The most distinctive residue of this site was a tryptophan, the only one in the target chain. The target was a DNA-binding transcriptional MerR regulator from Comamonadaceae, and the chain shown may be only one of its domains. The binder was a nanobody, numbered here straight along its chain rather than by an antibody scheme.

Target sequence: MRIGELARRTGTTPKALRLYEARGLLGTVARAGSYRQYGEQDVVQVQLIRQAQALGFRLSQLDGLNALHTPAGWTHIATLVATRRAAVARELERLQALAHELATLEAQLHTCDSHPLHLPCAA

Starting nanobody: QVQLQESGGGLVQPGGSLRLSCAASGLTRSPAAMGWFRQAPGKEREFVAMIIWLFGITDYADSVKGRFTISRDNGKNTVYLQMDSLKPEDTAVYYCAAARYWNNLYRELGGYDSWGQGTQVTVSS

In silico complex, binder last:
Amino acid sequence: MRIGELARRTGTTPKALRLYEARGLLGTVARAGSYRQYGEQDVVQVQLIRQAQALGFRLSQLDGLNALHTPAGWTHIATLVATRRAAVARELERLQALAHELATLEAQLHTCDSHPLHLPCAA
Amino acid sequence: QVQLQESGGGLVQPGGSLRLSCAASGLTRSPAAMGWFRQAPGKEREFVAMIIWLFGITDYADSVKGRFTISRDNGKNTVYLQMDSLKPEDTAVYYCAAARYWNNLYRELGGYDSWGQGTQVTVSS
Repeated sequence: MRIGELARRTGTTPKALRLYEARGLLGTVARAGSYRQYGEQDVVQVQLIRQAQALGFRLSQLDGLNALHTPAGWTHIATLVATRRAAVARELERLQALAHELATLEAQLHTCDSHPLHLPCAA
Repeated sequence: QVQLQESGGGLVQPGGSLRLSCAASGLTRSPAAMGWFRQAPGKEREFVAMIIWLFGITDYADSVKGRFTISRDNGKNTVYLQMDSLKPEDTAVYYCAAARYWNNLYRELGGYDSWGQGTQVTVSS
């Protein structure tokens, strides 16, 4: 198939696919005459790239994705996933702490000082 | 040494269903991909389906799309092939294959470094 059909089947654009190719993420692309000829394996490869991007990986972090045919390449991707998971875990902790601080502040703003003299609810 | 054991083959009528299983042993970690190939008498072994372990991405031969479903069990390094709406042309020996490392050759025999012994599937009246 040509680049336009690959883009349609994967929900991408020809521009994105050429960027993937320029970064070495599509491996060796066969040719039919002067045109690039893509196969079903390229559909799956593009789906893999898109799933990685959906998890928050930048394209620059996916260099050598075709090197997953080696132990070193596999270890590299596993390390990237572990690092990303740890970073997400830290951000989750930070956001939970922020949520607790906001809930405390909200409660303080709804809790007026109640005493014999009527005073406005103010900091 | 990686070993693959297929099971679930047999004789079935047209329109029937079978479920193949393939268990991988001798792996120090999960395979990068597992797949199914088949070989009818007098024909070359051909791609049927595969699954990539990383994201569970699947691919199918056009001849089986919509009828066959590949799935996996992460905890057991096992793949399944659910074969529905079986046709006489599905008659073949079905081979399980595994790749220790991911590659772009998974539709080809050379994309896999381990093979099972095969299980016979026969679809006839």

That tryptophan, Trp74, sat at one edge of the site, where the binder's Arg29 and Ala32 lay against it. In the middle, the binder's Met50, Ile52, Phe55 and Ile57 covered a largely greasy target surface including Val44, Leu48, Ala52 and Leu55. At the other edge the target was acidic, with Glu40 and Asp42. There the binder's Arg107 formed a salt bridge with target Glu40, while its Asp59 put a second negative charge close by. Every structure and every outcome below was computed, and no binding has been tested in the laboratory.

Each candidate carried one or more mutations and was compared with the reference, the best design up to that point.

## Candidate 1: Arg29, Ile57 and Tyr106

This candidate combined Arg29 to Ile, Ile57 to Thr and Tyr106 to Leu. It was a predicted loss, and the reference stayed as it was. In the reference, Arg29 lay against target Trp74, Ile57 covered target Gln47 and Leu48, and Tyr106 hydrogen-bonded to the backbone of target Glu40 and Gln41. The model could not place the three new side chains reliably. Threonine is smaller and more polar than isoleucine, which may have suited target Leu48 poorly, but the three mutations were not separated.

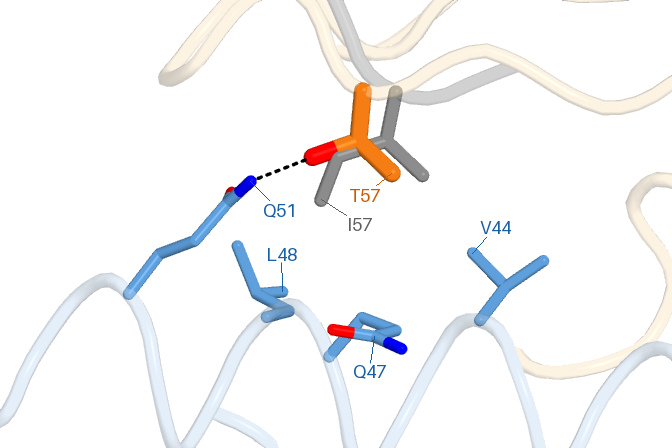
The binder's Ile57 (gray) and its replacement Thr (orange) near target Val44, Gln47, Leu48 and Gln51 (blue). Throughout, dashed lines are the polar contacts of just the one model drawn; a bond that most other predictions lack is treated as absent in the text.

## Candidate 2: Asp59, Asn104 and Tyr106

Here Asp59 to Asn, Asn104 to Arg and Tyr106 to Phe were made together. The result was a predicted gain, and all three mutations entered the reference. Asn59 kept its contact with target Val44 and hydrogen-bonded to target Glu40, where Asp59 had brought a like charge. Arg104 formed a salt bridge with target Asp42, replacing a hydrogen bond from the backbone of Asn104 to target Gln41. Phe106 gave up tyrosine's hydrogen bonds and only grazed target Gln41, and Arg107 lost its salt bridge with target Glu40. Better charge matching at the acidic edge probably helped, though no single mutation could be credited.

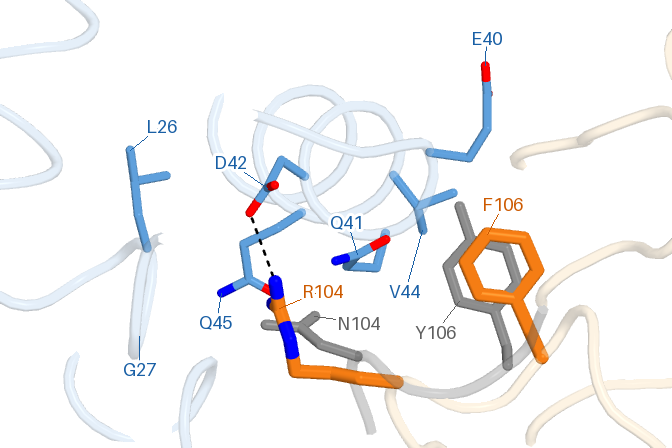
Asn104 to Arg and Tyr106 to Phe on the binder, near target Glu40, Gln41, Asp42 and Val44.

## Candidate 3: Phe55, Asn103 and Phe106

The mutations were Phe55 to Leu, Asn103 to Arg and Phe106 back to Tyr. Together they gave a predicted loss, so the reference was kept. Phe55 had filled a patch formed by target Leu48, Gln51, Ala52 and Leu55, whereas Asn103 had no steady contact with the target. None of the new side chains settled into a dependable position. Leucine lacks phenylalanine's aromatic ring and may have covered the patch less fully.

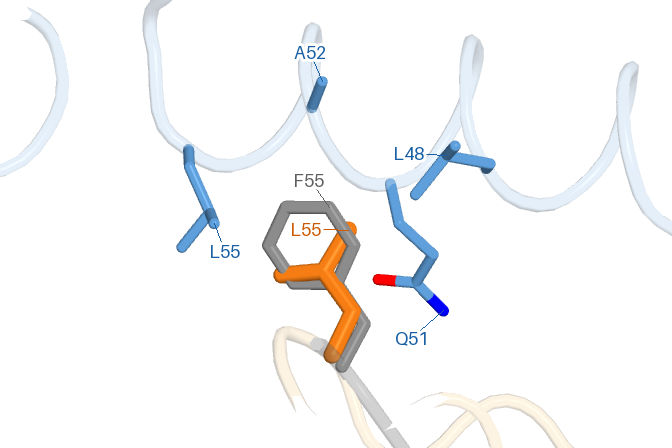
Phe55 to Leu on the binder, beside target Leu48, Gln51, Ala52 and Leu55.

## Candidate 4: Arg29, Phe55 and Phe106

This time Arg29 to Met and Phe55 to Trp accompanied Phe106 to Tyr. Again the outcome was a predicted loss, with no change to the reference. Met29 still lay against target Trp74, and Trp55 touched the same four target residues as Phe55. Tyr106 even recovered its hydrogen bonds to the backbone of target Glu40 and Gln41. The contacts therefore did not explain the loss.

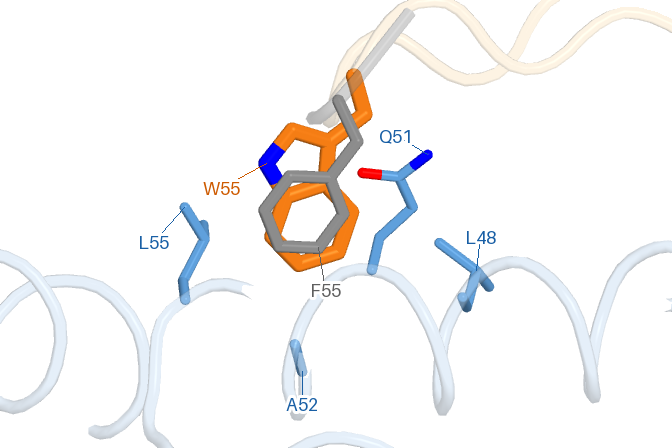
Phe55 to Trp on the binder, beside target Leu48, Gln51, Ala52 and Leu55.

## Candidate 5: Asn59 and Asn103

Asn59 to Gly was paired with Asn103 to Ser. A large predicted loss followed, and neither mutation was kept. Asn59 had hydrogen-bonded to target Glu40 and rested on target Val44; Asn103 had made no steady contact. The new residues had no reliable placement. Glycine has no side chain with which to replace asparagine's contacts, a plausible contributor to the loss.

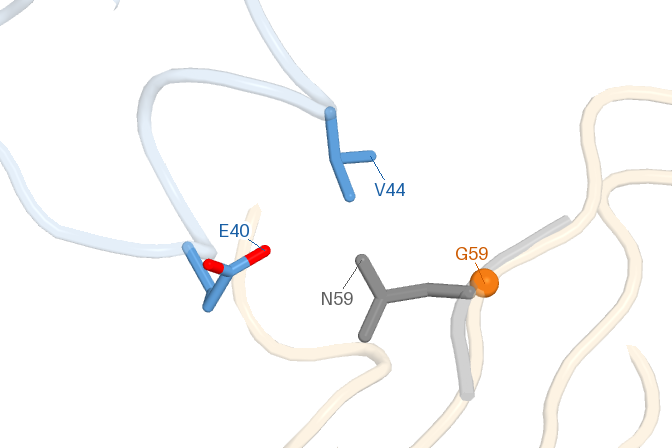
Asn59 to Gly on the binder, near target Glu40 and Val44.

## Candidate 6: Leu54 and Ile57

Two conservative mutations, Leu54 to Ile and Ile57 to Val, were tried together. The prediction showed essentially no change, and the reference was retained. Leu54 had only brushed target Leu48, while Ile54 brushed target Trp74 and Ile77 instead. Val57 kept Ile57's contacts with target Gln47 and Leu48. Both positions stayed hydrophobic, which probably accounts for the small effect.

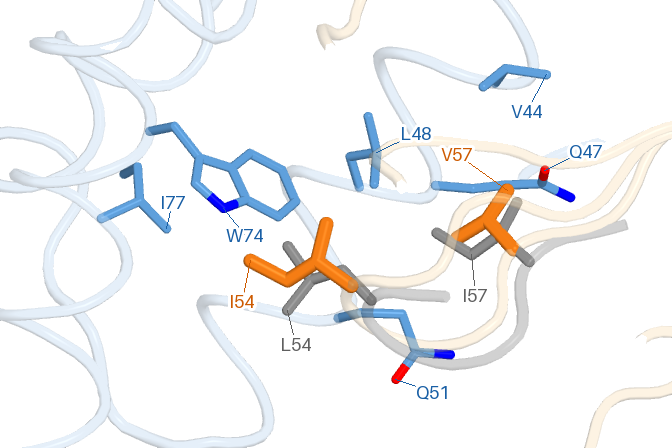
Leu54 to Ile and Ile57 to Val on the binder, near target Val44, Gln47, Leu48 and Trp74.

## Candidate 7: Asn59, Asn103 and Phe106

Asn59 to Lys, Asn103 to Tyr and Phe106 to Tyr made up this candidate. It was a large predicted loss, leaving the reference unchanged. Lysine's positive charge might have been expected to suit target Glu40, yet neither it nor the two tyrosines took up a trustworthy position. With three mutations and no clear contacts, the cause remained open.

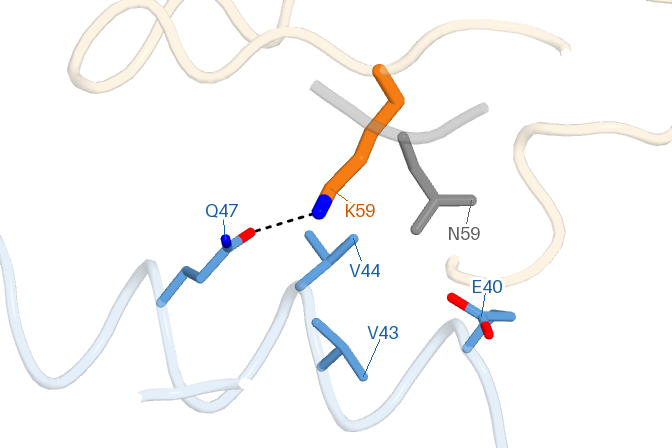
Asn59 to Lys on the binder, near target Glu40, Val43, Val44 and Gln47.

## Candidate 8: Gly56, Ile57 and Arg104

The next set was Gly56 to Asp, Ile57 to Tyr and Arg104 to Tyr. The reference survived this one too, as the candidate showed a large predicted loss. Gly56 had no steady contact with the target, Ile57 covered target Gln47 and Leu48, and Arg104 held its salt bridge with target Asp42. No replacement was placed with confidence. Tyrosine carries no positive charge to pair with target Asp42, which may have been part of the problem.

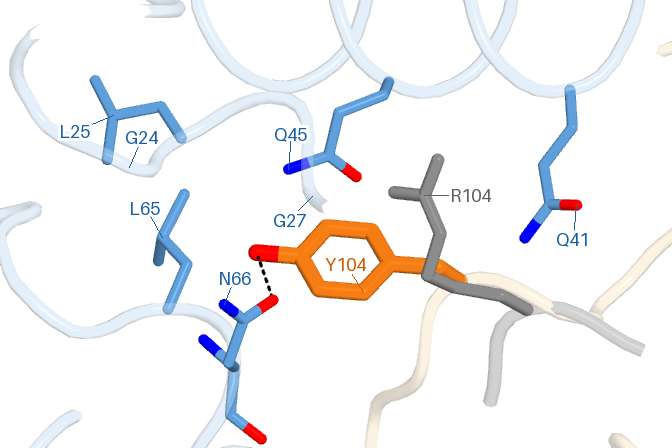
Arg104 to Tyr on the binder, near target Leu25, Gly27, Gln41 and Gln45.

## Candidate 9: Tyr101

Tyr101 to Leu was tested alone. It made almost no predicted difference, and Tyr101 remained in the reference. The tyrosine had touched target His69, Thr70, Pro71 and Trp74; the leucine kept only His69 and Thr70. An aromatic ring was apparently not essential here.

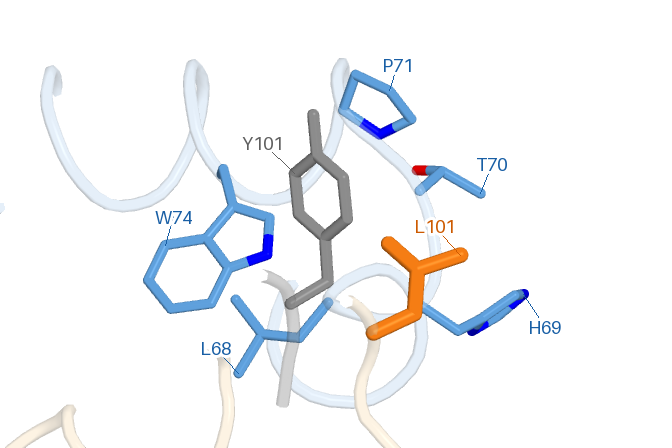
Tyr101 to Leu on the binder, near target His69, Thr70, Pro71 and Trp74.

## Candidate 10: Ala32 and Trp102

Ala32 to Ile was combined with Trp102 to Met. Predicted binding was about level with the reference, which was not replaced. Ile32 stayed against target Trp74, and Met102 still covered target Leu48 and Leu68, although a backbone-to-backbone hydrogen bond with Leu68 disappeared. Methionine is also hydrophobic, which may be why so little changed.

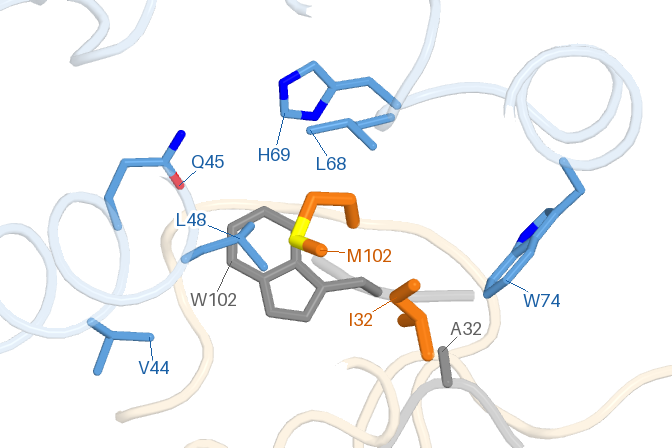
Trp102 to Met and Ala32 to Ile on the binder, near target Leu48, Leu68 and Trp74.

## Candidate 11: Leu54

A single mutation, Leu54 to Arg, was made. This gave a large predicted loss, and Leu54 was kept. Leu54 had made only slight contact with target Leu48, and the arginine could not be placed reliably. Because nothing else changed, the loss belonged to this mutation; a charged side chain was probably a poor match for greasy surroundings.

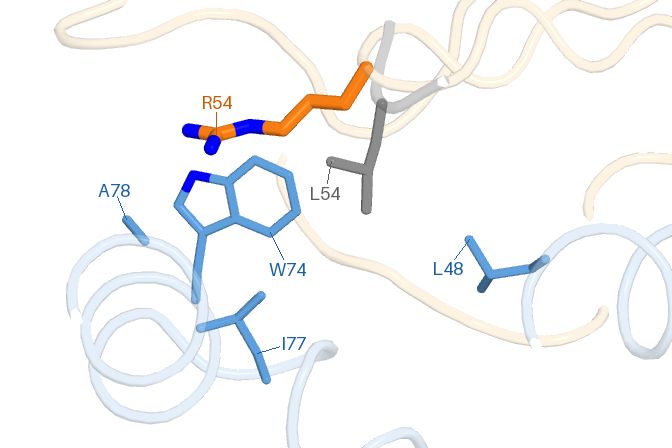
Leu54 to Arg on the binder, near target Leu48, Trp74, Ile77 and Ala78.

## Candidate 12: Ile52

Ile52 to Leu was also tested alone. It brought a predicted gain, and Leu52 joined the reference. Ile52 had touched target Val44 and Leu48; Leu52 kept only Leu48, while the neighboring Leu54 now rested more firmly on that same residue. Isoleucine and leucine are equally greasy, so the benefit more likely came from shape than from polarity.

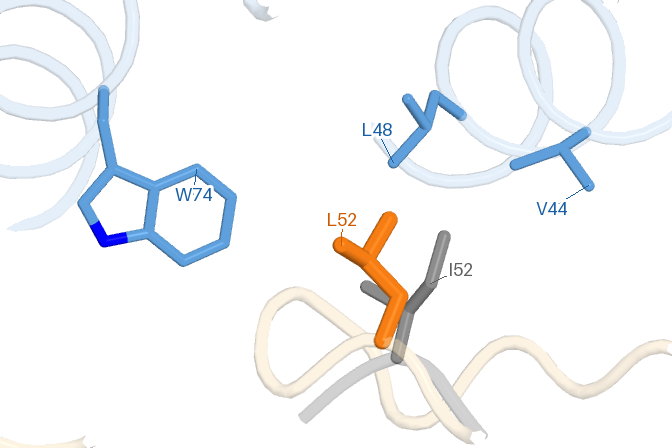
Ile52 to Leu on the binder, near target Val44, Leu48 and Trp74.

## Candidate 13: Phe55, Arg104 and Phe106

This candidate joined Phe55 to Tyr, Arg104 to Ser and Phe106 to Arg. It was a large predicted loss, and none of the three was adopted. In the reference, Phe55 filled its usual patch, Arg104 paired with target Asp42, and Phe106 lay on target Glu40, Gln41 and Val44. The replacements had no dependable positions. Serine is uncharged and cannot form arginine's salt bridge, one likely weakness among three changes.

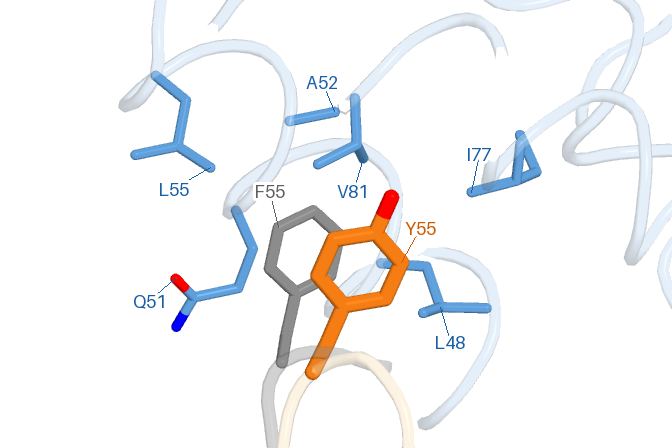
Phe55 to Tyr, with the variant laid onto the earlier design's pose, near target Leu48, Gln51, Ala52 and Leu55.

## Candidate 14: Leu54, Asn59 and Trp102

Leu54 to Ile, Asn59 to Asp and Trp102 to Tyr came together. They produced a predicted loss, and the reference stood. Several contacts were actually added: Ile54 reached target Trp74 as well as Leu48, Tyr102 hydrogen-bonded to target Gln45, and Arg107 regained its salt bridge with target Glu40. However, Asp59 again placed a negative charge near Glu40, whose repulsion may have outweighed those additions.

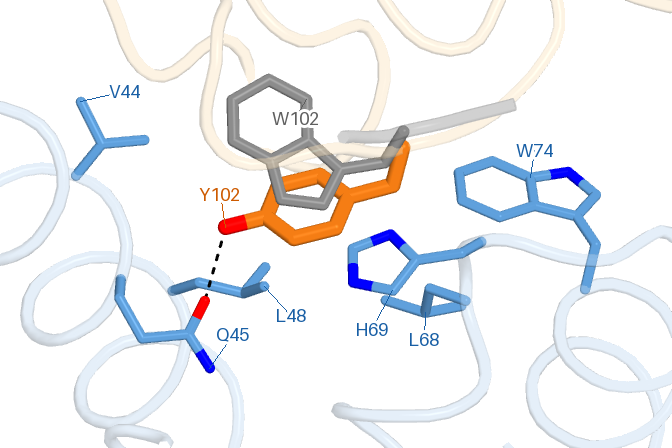
Trp102 to Tyr on the binder, near target Val44, Gln45, Leu48 and Leu68.

## Candidate 15: Phe55 and Ile57

Phe55 to Tyr and Ile57 to Val were paired. The outcome was a large predicted loss, with both original residues retained. Neither new side chain was placed reliably. Val57 had been nearly neutral beside Ile54 in an earlier reference, so suspicion fell on Tyr55, whose added polar group may have suited the mostly greasy patch badly. That comparison was suggestive, not proof.

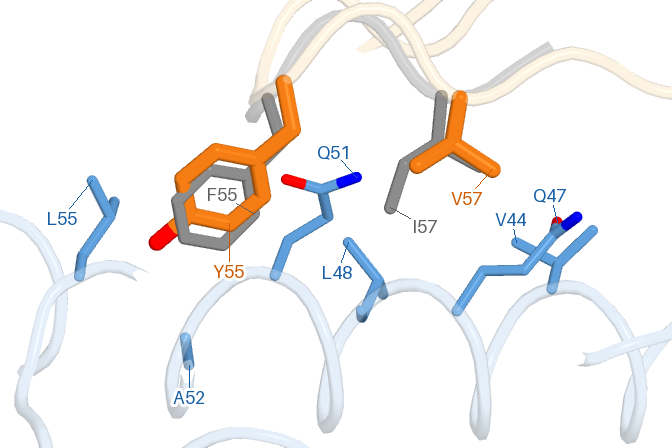
Phe55 to Tyr and Ile57 to Val on the binder, near target Gln47, Leu48, Ala52 and Leu55.

## Candidate 16: Asn59, Arg104 and Glu108

The mutations were Asn59 to Asp, Arg104 to Pro and Glu108 to Gly. Together they caused a large predicted loss, and the reference was unchanged. Pro104 still touched target Gln41 but lost the salt bridge with target Asp42, while Asp59 brought back the like charge near target Glu40. Arg107 regained its salt bridge with Glu40, and position 108 had no steady contact before or after. Poorer charge matching probably contributed.

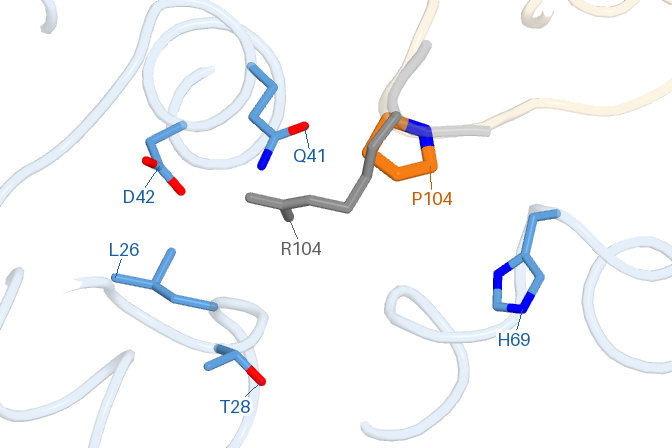
Arg104 to Pro on the binder, near target Leu26, Gln41, Asp42 and His69.

## Candidate 17: Tyr101 and Gly111

Tyr101 to Leu returned, now with Gly111 to Ser. This was a large predicted gain, and both mutations entered the reference. Tyr101 had touched only target Pro71 in this reference, whereas Leu101 reached His69, Thr70 and Pro71. Ser111, like Gly111, made no steady contact. The wider hydrophobic contact may have helped, but Leu101 alone had been neutral in an earlier reference, so the contacts did not fully explain the size of the gain or settle Ser111's share.

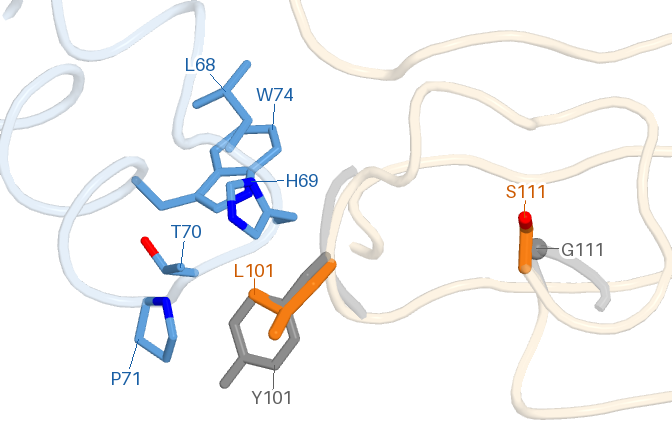
Tyr101 to Leu and Gly111 to Ser on the binder, near target His69, Thr70, Pro71 and Trp74.

## The final design and what the site wants

Candidate 17 was the best design overall, a large predicted gain over the starting nanobody. It carried Leu52, Asn59, Leu101, Arg104, Phe106 and Ser111.

Final nanobody: QVQLQESGGGLVQPGGSLRLSCAASGLTRSPAAMGWFRQAPGKEREFVAMILWLFGITNYADSVKGRFTISRDNGKNTVYLQMDSLKPEDTAVYYCAAARLWNRLFRELGSYDSWGQGTQVTVSS

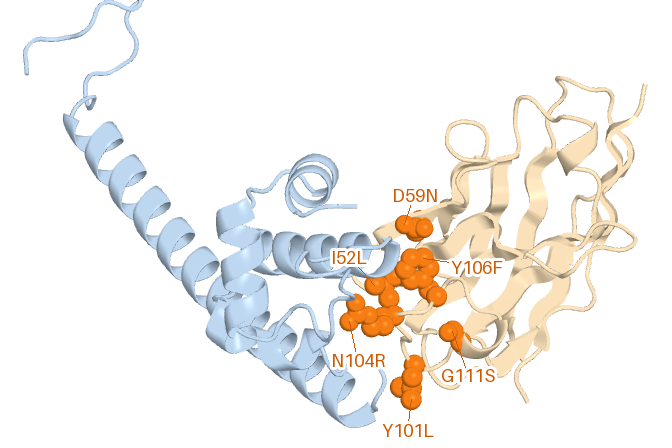
The whole final complex, with the target in pale blue, the binder in pale orange, and side chains changed from the start as orange spheres.

The predictions favored a hydrophobic center on the binder. Leucine at 52 was the clearest single improvement, and position 54 called for a greasy side chain, since arginine alone was heavily penalized. Phenylalanine was the best residue tried at 55; leucine, tryptophan and tyrosine appeared only in losing combinations. Isoleucine was the safest choice at 57: valine was neutral in one pair and part of a loss in another, while threonine and tyrosine came only with losses.

At the target's acidic edge, the predictions favored neutral, polar asparagine at 59 facing Glu40, and arginine at 104 facing Asp42. Aspartate at 59 was best avoided, but positive charge was no sure remedy, as lysine there also came with a large loss. Phenylalanine at 106 belonged to the winning set, and restoring tyrosine's hydrogen bonds never accompanied a gain. All these lessons about the acidic edge rest on combined mutations.

Near the target's His69, Thr70 and Pro71, leucine at 101 was at least tolerated and belonged to the best pair. Position 102 accepted tryptophan or methionine, both able to cover target Leu68. Beside target Trp74, alanine or isoleucine served at 32. The safest plan the predictions favored was to keep the center greasy, match charge at the acidic edge, and test promising mutations singly before trusting them.